A helical surface that mixes aromatic and aliphatic side chains with lysines and glutamates poses a double problem: a binder must cover the greasy patches while finding partners for the polar groups among them. Here the surface belonged to a TipAS antibiotic-recognition domain-containing protein from Lachnospiraceae, and the binder was a nanobody. Every structure and every effect on binding was computed, not measured.

Target sequence: MKNGKKHYIKTVSSEEMQKGYAKVVEWYGGKEQFLSVANNPISKEAAESYNQQFDNLLYKLAAKKVCSPDSSEVRELVSEYGFLMKQLSQIKKEHGLMVAQAQYYRNEKIKPMIDEKYGNGTAEFFAQAFEAFYKDK

Starting nanobody: QVQLVESGGGLVRPGGSLRLSCAASGSIFGFEGMGWYRQAPGKQRELVARISLFFTTFYADSVKGRFTISRDNAKNAVYLQMNSLKPEDTAVYYCNADKLGNLDDEYWGQGTQVTVSS

Folding the sequences together gives this model.
């Protein structure tokens, strides 16, 4: 039996659009920063290159799991990640995106996937490391 | 209204390659996670690959090294490069994306058939 047409098309209310917009402002630091990202598309090849660079950094960070999340070695890796995020997103302030990323690693859907890929307890370690560097809560 | 639209499926011989694309139509600011699931006849839908807004990637063990996921945030698009295809990769492939700021509220595409056969 085919999925119904309603499964492929989803109506978005004015309230849902406003909430999505508010998250964009929170994460990118403003509407202008978000539009800068949206107006500067990258090629498929560039996207693949950035994906590999982020993946390499996360493997290096996972290898430091025995260290304090606030250690100098961990801070250096988080700083590199944040810088790469700024380059990719062409934004001036990466704080919002990096804090959102810490929350992402703790999400119940995502945490098991991270731990399967990088090792047990790694999602929480990533979250702590990002929070420690960006004046964590 | 928002709809995910897949393309790039088809019939290919074992060892061949296909590139799947998925892009959103309609008004939306973006997605948190995007990815691909697949369902073969008589089997449950399984995760194939997923990529976060922050480019963290996840792959099923069965496709690691053969498939590469990527995304373009400006286009709200996700791609799956499938190399070294095997008959067991035969399935309907579904694009999936999570609403920005809510990973439990998701969008699904209608699916595209991939068939790997002699």
């Amino acid at each position: 039996m085919k999925n119904g047409k309603k499964h492929y098309i989803k109506t978005v209310s004015s309230e849902e659009m406003q909430k999505g917009y508010a998250k964009v402002v929170e994460w990118y630091g403003g509407k202008e920063q978000f539009l800068s990202v949206a107006n500067n598309p990258i090629s498929k090849e560039a996207a693949e290159s950035y994906n590999q660079q982020f993946d390499n950094l996360l493997y290096k960070l996972a290898a430091k799991k025995v260290c304090s999340p606030d250690s100098s070695e961990v801070r250096e890796l988080v700083s590199e990640y944040g810088f790469l995020m700024k380059q990719l997103s062409q934004i001036k302030k990466e704080h919002g995106l990096m804090v959102a990323q810490a929350q992402y690693y703790r999400n119940e859907k995502i945490k098991p996937m991270i731990d399967e890929k990088y090792g047990n307890g790694t999602a929480e370690f990533f979250a702590q490391a990002f929070e420690a560097f960006y004046k964590d809560k | 209204q928002v709809q995910l639209v897949e393309s790039g499926g088809g019939l290919v011989r074992p060892g061949g390659s296909l590139r799947l694309s998925c892009a959103a139509s309609g008004s939306i600011f973006g997605f948190e996670g995007m990815g691909w699931y697949r369902q073969a006849p008589g089997k449950q839908r399984e995760l194939v690959a997923r990529i976060s807004l922050f480019f963290t990637t996840f792959y099923a063990d069965s496709v690691k090294g053969r498939f590469t996921i990527s995304r373009d945030n400006a286009k709200n698009a996700v791609y799956l490069q499938m190399n070294s295809l095997k008959p067991e990769d035969t399935a309907v492939y579904y694009c999936n994306a999570d609403k920005l700021g809510n990973l439990d509220d998701e969008y699904w595409g209608q699916g595209t058939q991939v068939t790997v056969s002699s």

Numbering runs sequentially along each chain, without an antibody scheme. Of the nanobody's binding loops, CDR1 lay near target Tyr21 and Phe34, CDR2 met a largely hydrophobic region around target Met85 and Leu97, and CDR3 paired charges with target Lys10, Glu16 and Lys109. A script chose the swaps. Each variant was built on and compared with the reference, the best design up to that point.

## Positions 52 and 103

With threonine in place of Ser52 and proline in place of Leu103, predicted binding was down. Both original residues had touched target Tyr104, and the CDR3 leucine also reached Asn107 and Ile110. The variant could not be placed reliably on the target, so the cause remained unclear.

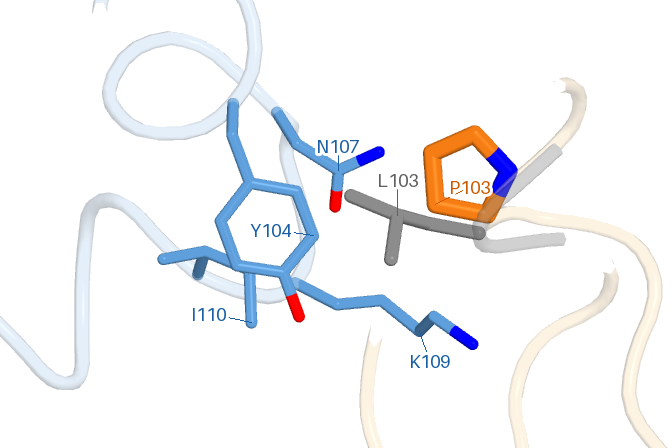
Proline (new side chain, orange) in place of Leu103 (old, gray), with target Tyr104, Asn107, Lys109 and Ile110 in blue. Only one of the repeated predictions is pictured each time, with dashes for its possible hydrogen bonds; the text goes by what most predictions agree on, which may be fewer bonds.

## Positions 50 and 57

This variant carried aspartate in place of both Arg50 and Thr57 in CDR2; modelled affinity fell far below the reference. Arg50 had rested against target Met113 near Lys109, and Thr57 had hydrogen-bonded to Lys117. Acids might seem suited to those lysines, but no dependable complex emerged.

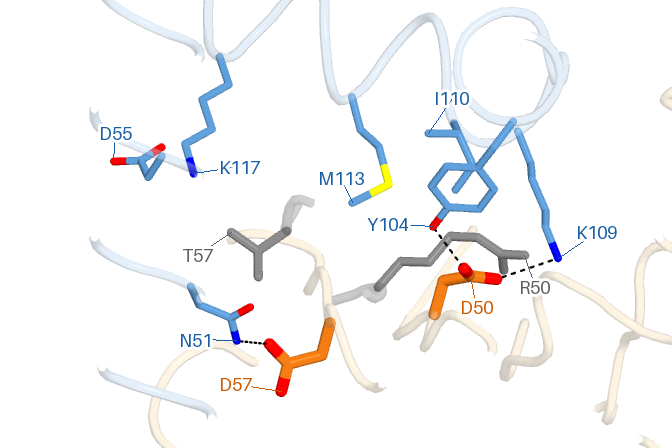
Aspartates in place of Arg50 and Thr57, with target Lys109, Met113 and Lys117.

## Positions 53, 54, 96 and 101

Glutamate in place of Leu53, arginine in place of Phe54, leucine in place of Asn96 and threonine in place of Gly101 greatly weakened predicted binding. Binder Leu53 and Phe54 had covered target Trp27, Met85 and Leu97, whereas the two CDR3 residues made little contact. Burying charges on that greasy surface was a plausible cost, though the variant's placement was uncertain.

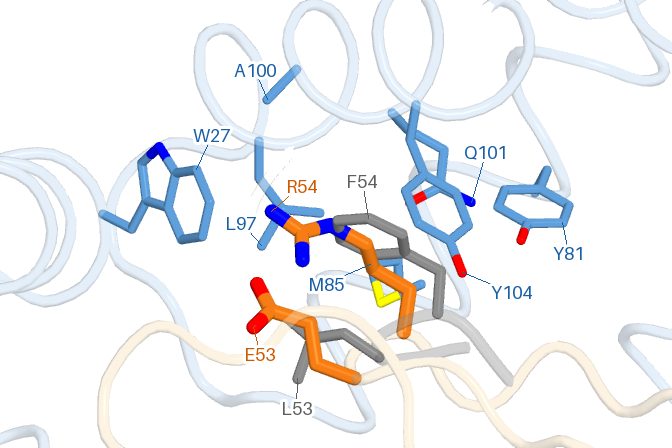
Arginine in place of binder Phe54 and glutamate in place of Leu53, with target Trp27, Met85 and Leu97.

## Position 57

For arginine in place of Thr57, the prediction was that binding went down. The threonine had hydrogen-bonded to target Lys117 through backbone and side chain. No trustworthy structure resulted, but since the aspartate variant had also lost ground, a small neutral hydroxyl may suit this spot better than either charge.

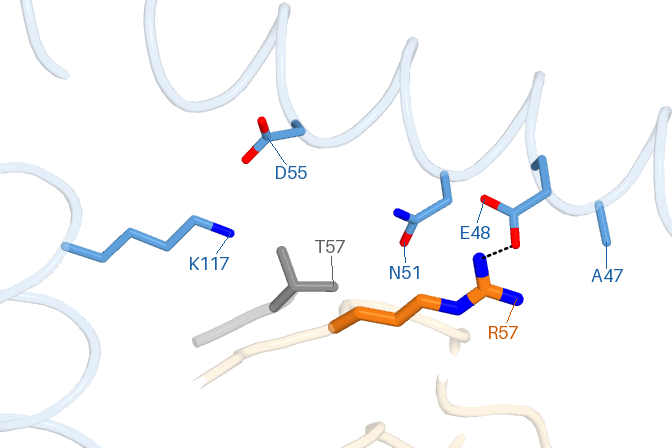
Arginine in place of Thr57, with target Asn51, Asp55 and Lys117.

## Positions 30 and 54

The binder received isoleucine in place of Gly30 and serine in place of Phe54; computed affinity rose far above the reference. Where the CDR1 glycine had made no lasting contact, isoleucine lay against target Lys23 and Trp27, and neighbouring binder Ile28 took over target Tyr21 from Phe29. Serine gave up target Met85 and Leu97 but hydrogen-bonded to Gln101. Their contributions could not be separated, and both swaps entered the new reference.

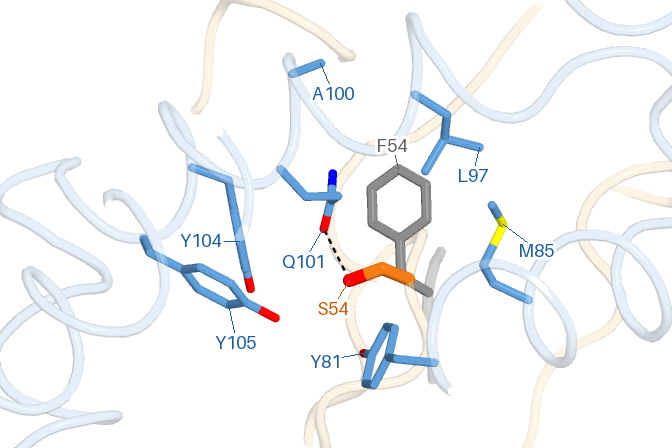
Serine in place of binder Phe54, with target Tyr81, Met85, Leu97 and Gln101.

## Position 107

Phenylalanine in place of Tyr107 left predicted binding about as it was. The CDR3 ring stayed against target Lys10 and added Val12, while binder Leu103 lost its backbone hydrogen bond to target Lys109. The hydroxyl appeared dispensable, but the swap was not kept.

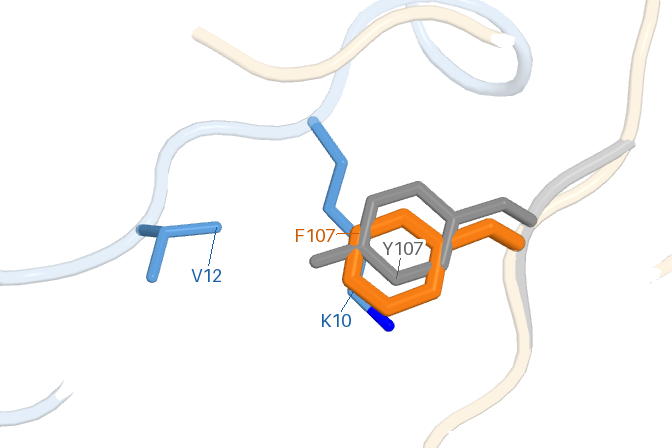
Phenylalanine in place of Tyr107, with target Lys10 and Val12.

## Position 55

With valine in place of Phe55, modelled binding was sharply down. The CDR2 ring had spanned target Phe54, Met85 and Leu88. Valine retained Phe54 and touched Asn51 but lost the other two, suggesting that this patch needed reach as well as hydrophobicity.

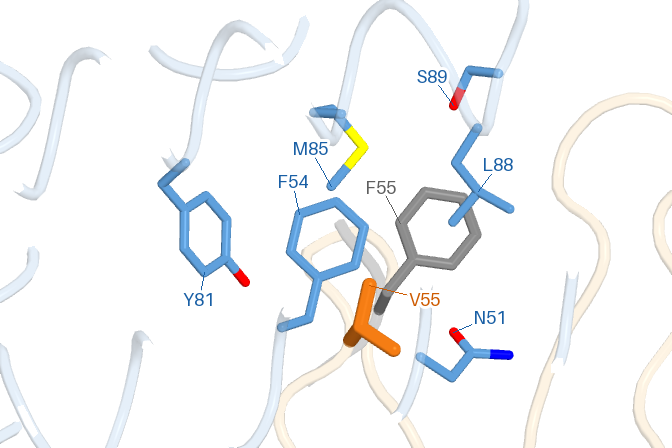
Valine in place of Phe55, with target Asn51, Phe54, Met85 and Leu88.

## Positions 52, 103, 106 and 107

This variant combined threonine in place of Ser52, proline in place of Leu103, aspartate in place of Glu106 and phenylalanine in place of Tyr107; predicted affinity increased, making it the reference. Thr52 gained a hydrogen bond to target Gln101, Asp106 a salt bridge to Lys109, and Phe107 contact with Val12. Pro103 lost target Ile110 but kept the backbone bond to Lys109. The first two swaps had been unfavourable together in the starting design, so their effect apparently depended on the surrounding sequence.

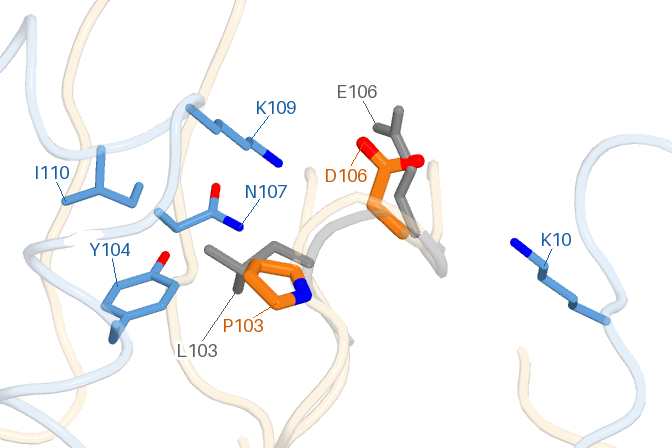
Proline in place of Leu103 and aspartate in place of Glu106, with target Lys10, Tyr104 and Lys109.

## Positions 98 and 99

Threonine in place of Asp98 and methionine in place of Lys99 severely weakened computed binding. The CDR3 salt bridges to target Lys109 and Glu16 vanished, as did the aspartate's hydrogen bond to Tyr104. Threonine only grazed that tyrosine, and methionine's contact with target Val12 seemed poor compensation.

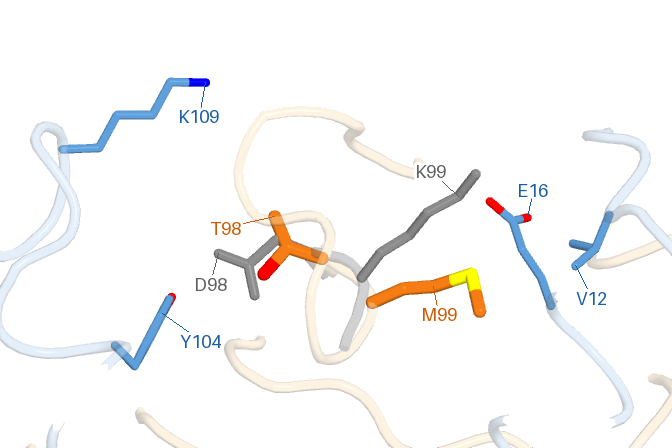
Methionine in place of Lys99 and threonine in place of Asp98, with target Val12, Glu16, Tyr104 and Lys109.

## Positions 27, 32, 33 and 107

For glycine in place of Ser27, tyrosine in place of Glu32, lysine in place of Gly33 and glutamate in place of Phe107, predicted binding was far down. Ser27 had lacked a steady partner, but Glu32 had hydrogen-bonded to target Gln101, the Gly33 backbone to Tyr104, and Phe107 had covered Val12. Crowding in CDR1 or lost hydrophobic contact might have contributed; no reliable structure settled it.

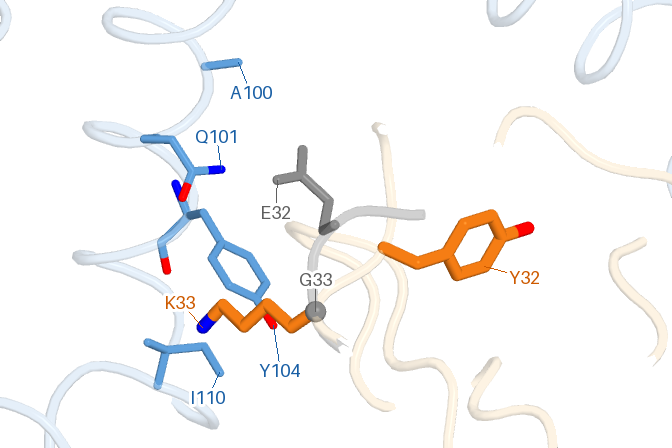
Lysine in place of Gly33 and tyrosine in place of Glu32, laid onto the earlier design's pose, with target Gln101 and Tyr104.

## Positions 53 and 58

CDR2 received phenylalanine in place of Leu53 and asparagine in place of Phe58; expected affinity dropped far below the reference. Phe53 kept leucine's partners, target Trp27 and Leu97. Asn58 hydrogen-bonded to the backbone of target Met113 but abandoned Ile114 and Lys117. Either lost nonpolar coverage at 58 or added bulk at 53 could have been responsible.

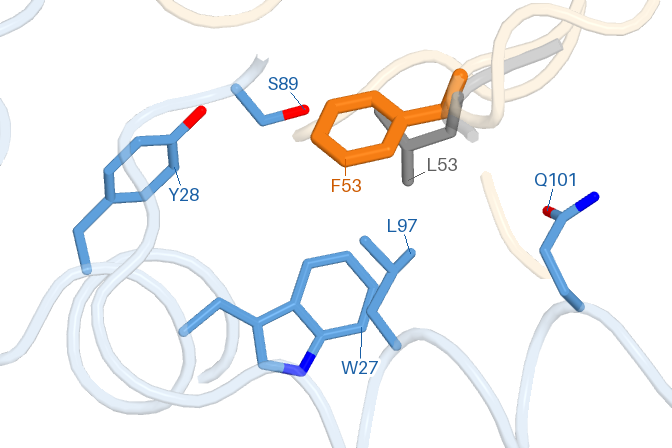
Phenylalanine in place of Leu53, with target Trp27 and Leu97.

## Positions 32, 53, 96 and 103

Valine in place of Glu32, phenylalanine in place of Leu53, and leucine in place of both Asn96 and Pro103 greatly weakened modelled binding. Valine could not hydrogen-bond to target Gln101, while contacts at the other swapped positions hardly changed. Binder Thr52 and Ser54 lost hydrogen bonds, as in the previous Phe53 variant, hinting that the larger ring disturbed CDR2.

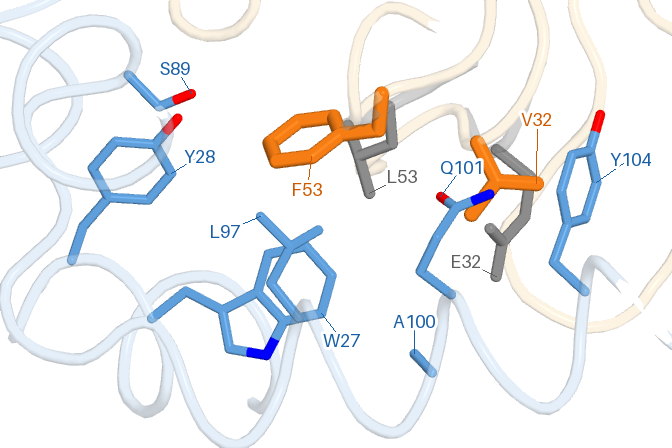
Phenylalanine in place of Leu53 and valine in place of Glu32, with target Trp27, Leu97, Gln101 and Tyr104.

## Positions 32, 58, 104 and 105

With glycine in place of Glu32, tyrosine in place of both Phe58 and Asp104, and tryptophan in place of Asp105, predicted binding was steeply down. The swaps removed the acids that had engaged target Gln101 and Lys10 and added a hydroxyl to the ring beside Ile114. Without a credible complex, no single swap could be blamed.

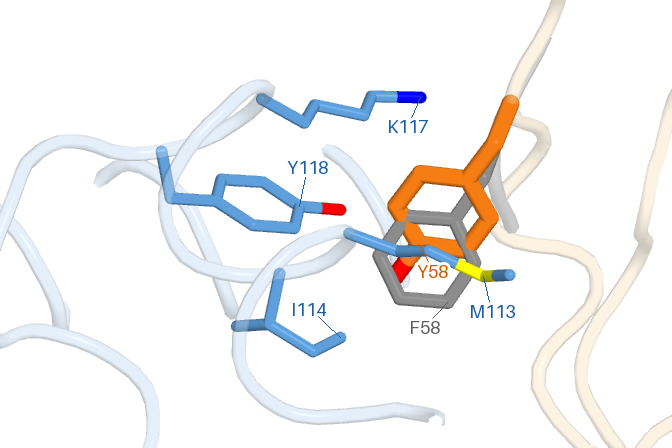
Tyrosine in place of Phe58, with target Met113, Ile114, Lys117 and Tyr118.

## Position 54

This variant carried isoleucine in place of Ser54; computed affinity increased, and it became the reference. Serine's side-chain hydrogen bonds disappeared, but the backbone bond to target Tyr81 survived, and isoleucine reached Met85, Leu97, Met98 and Phe130. Filling this largely nonpolar pocket apparently outweighed bonding to its polar groups.

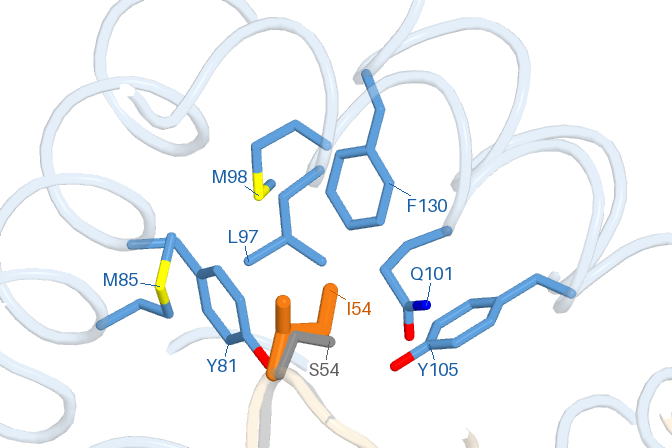
Isoleucine in place of Ser54, with target Tyr81, Met85, Leu97, Met98 and Phe130.

## Position 98

Methionine in place of Asp98 weakened predicted binding greatly. It lay against target Tyr104, Asn107, Lys109 and Ile110, but the salt bridge to Lys109 and hydrogen bond to Tyr104 were gone, and the nanobody shifted. Together with the earlier threonine variant, this suggested that the carboxylate anchored CDR3.

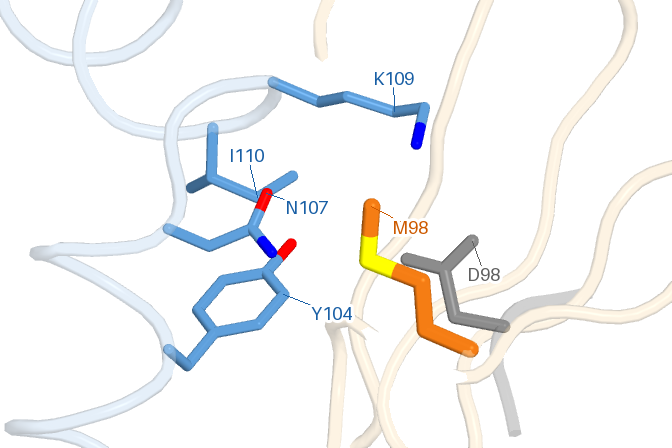
Methionine in place of Asp98, with target Tyr104, Asn107, Lys109 and Ile110.

## Position 50

For alanine in place of Arg50, modelled binding was down. Alanine removed a positive charge near target Lys109 but lost Met113, and binder Thr52 and Thr56 lost hydrogen bonds to target Tyr105 and Tyr81, respectively. Consistent with the earlier aspartate variant, arginine's reach seemed worth its electrostatic cost.

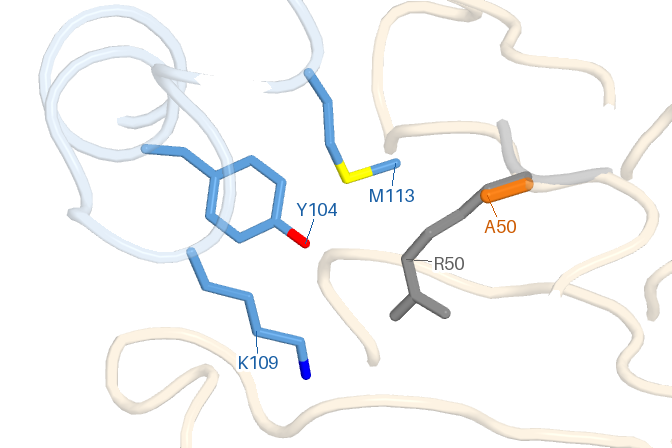
Alanine in place of Arg50, with target Tyr104, Lys109 and Met113.

## What the site asked of a binder

The best design carried Ile30, Thr52, Ile54, Pro103, Asp106 and Phe107, and was predicted to bind far better than the starting nanobody.

Its sequence: QVQLVESGGGLVRPGGSLRLSCAASGSIFIFEGMGWYRQAPGKQRELVARITLIFTTFYADSVKGRFTISRDNAKNAVYLQMNSLKPEDTAVYYCNADKLGNPDDDFWGQGTQVTVSS

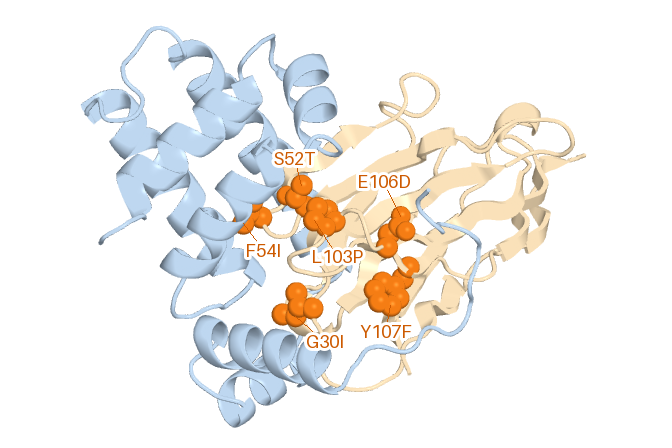
The whole final complex, with the target pale blue, the binder pale orange and side chains that differ from the start as orange spheres.

The predictions favoured a well-fitted hydrophobic CDR2: isoleucine over serine at 54, in the pocket around target Met85 and Leu97, and a large ring at 55. They also favoured aspartate at 98 for target Lys109 and Tyr104, threonine at 57 for Lys117, and arginine's long side chain at 50 for Met113. Support for binder Ile30, Glu32, Leu53, Phe58, Lys99 and the acids at 105 and 106 was less direct, coming only from combined swaps.

The predictions argued against charging the hydrophobic part of CDR2, shortening side chains that spanned nonpolar patches, and trading CDR3's salt bridges for greasy contact.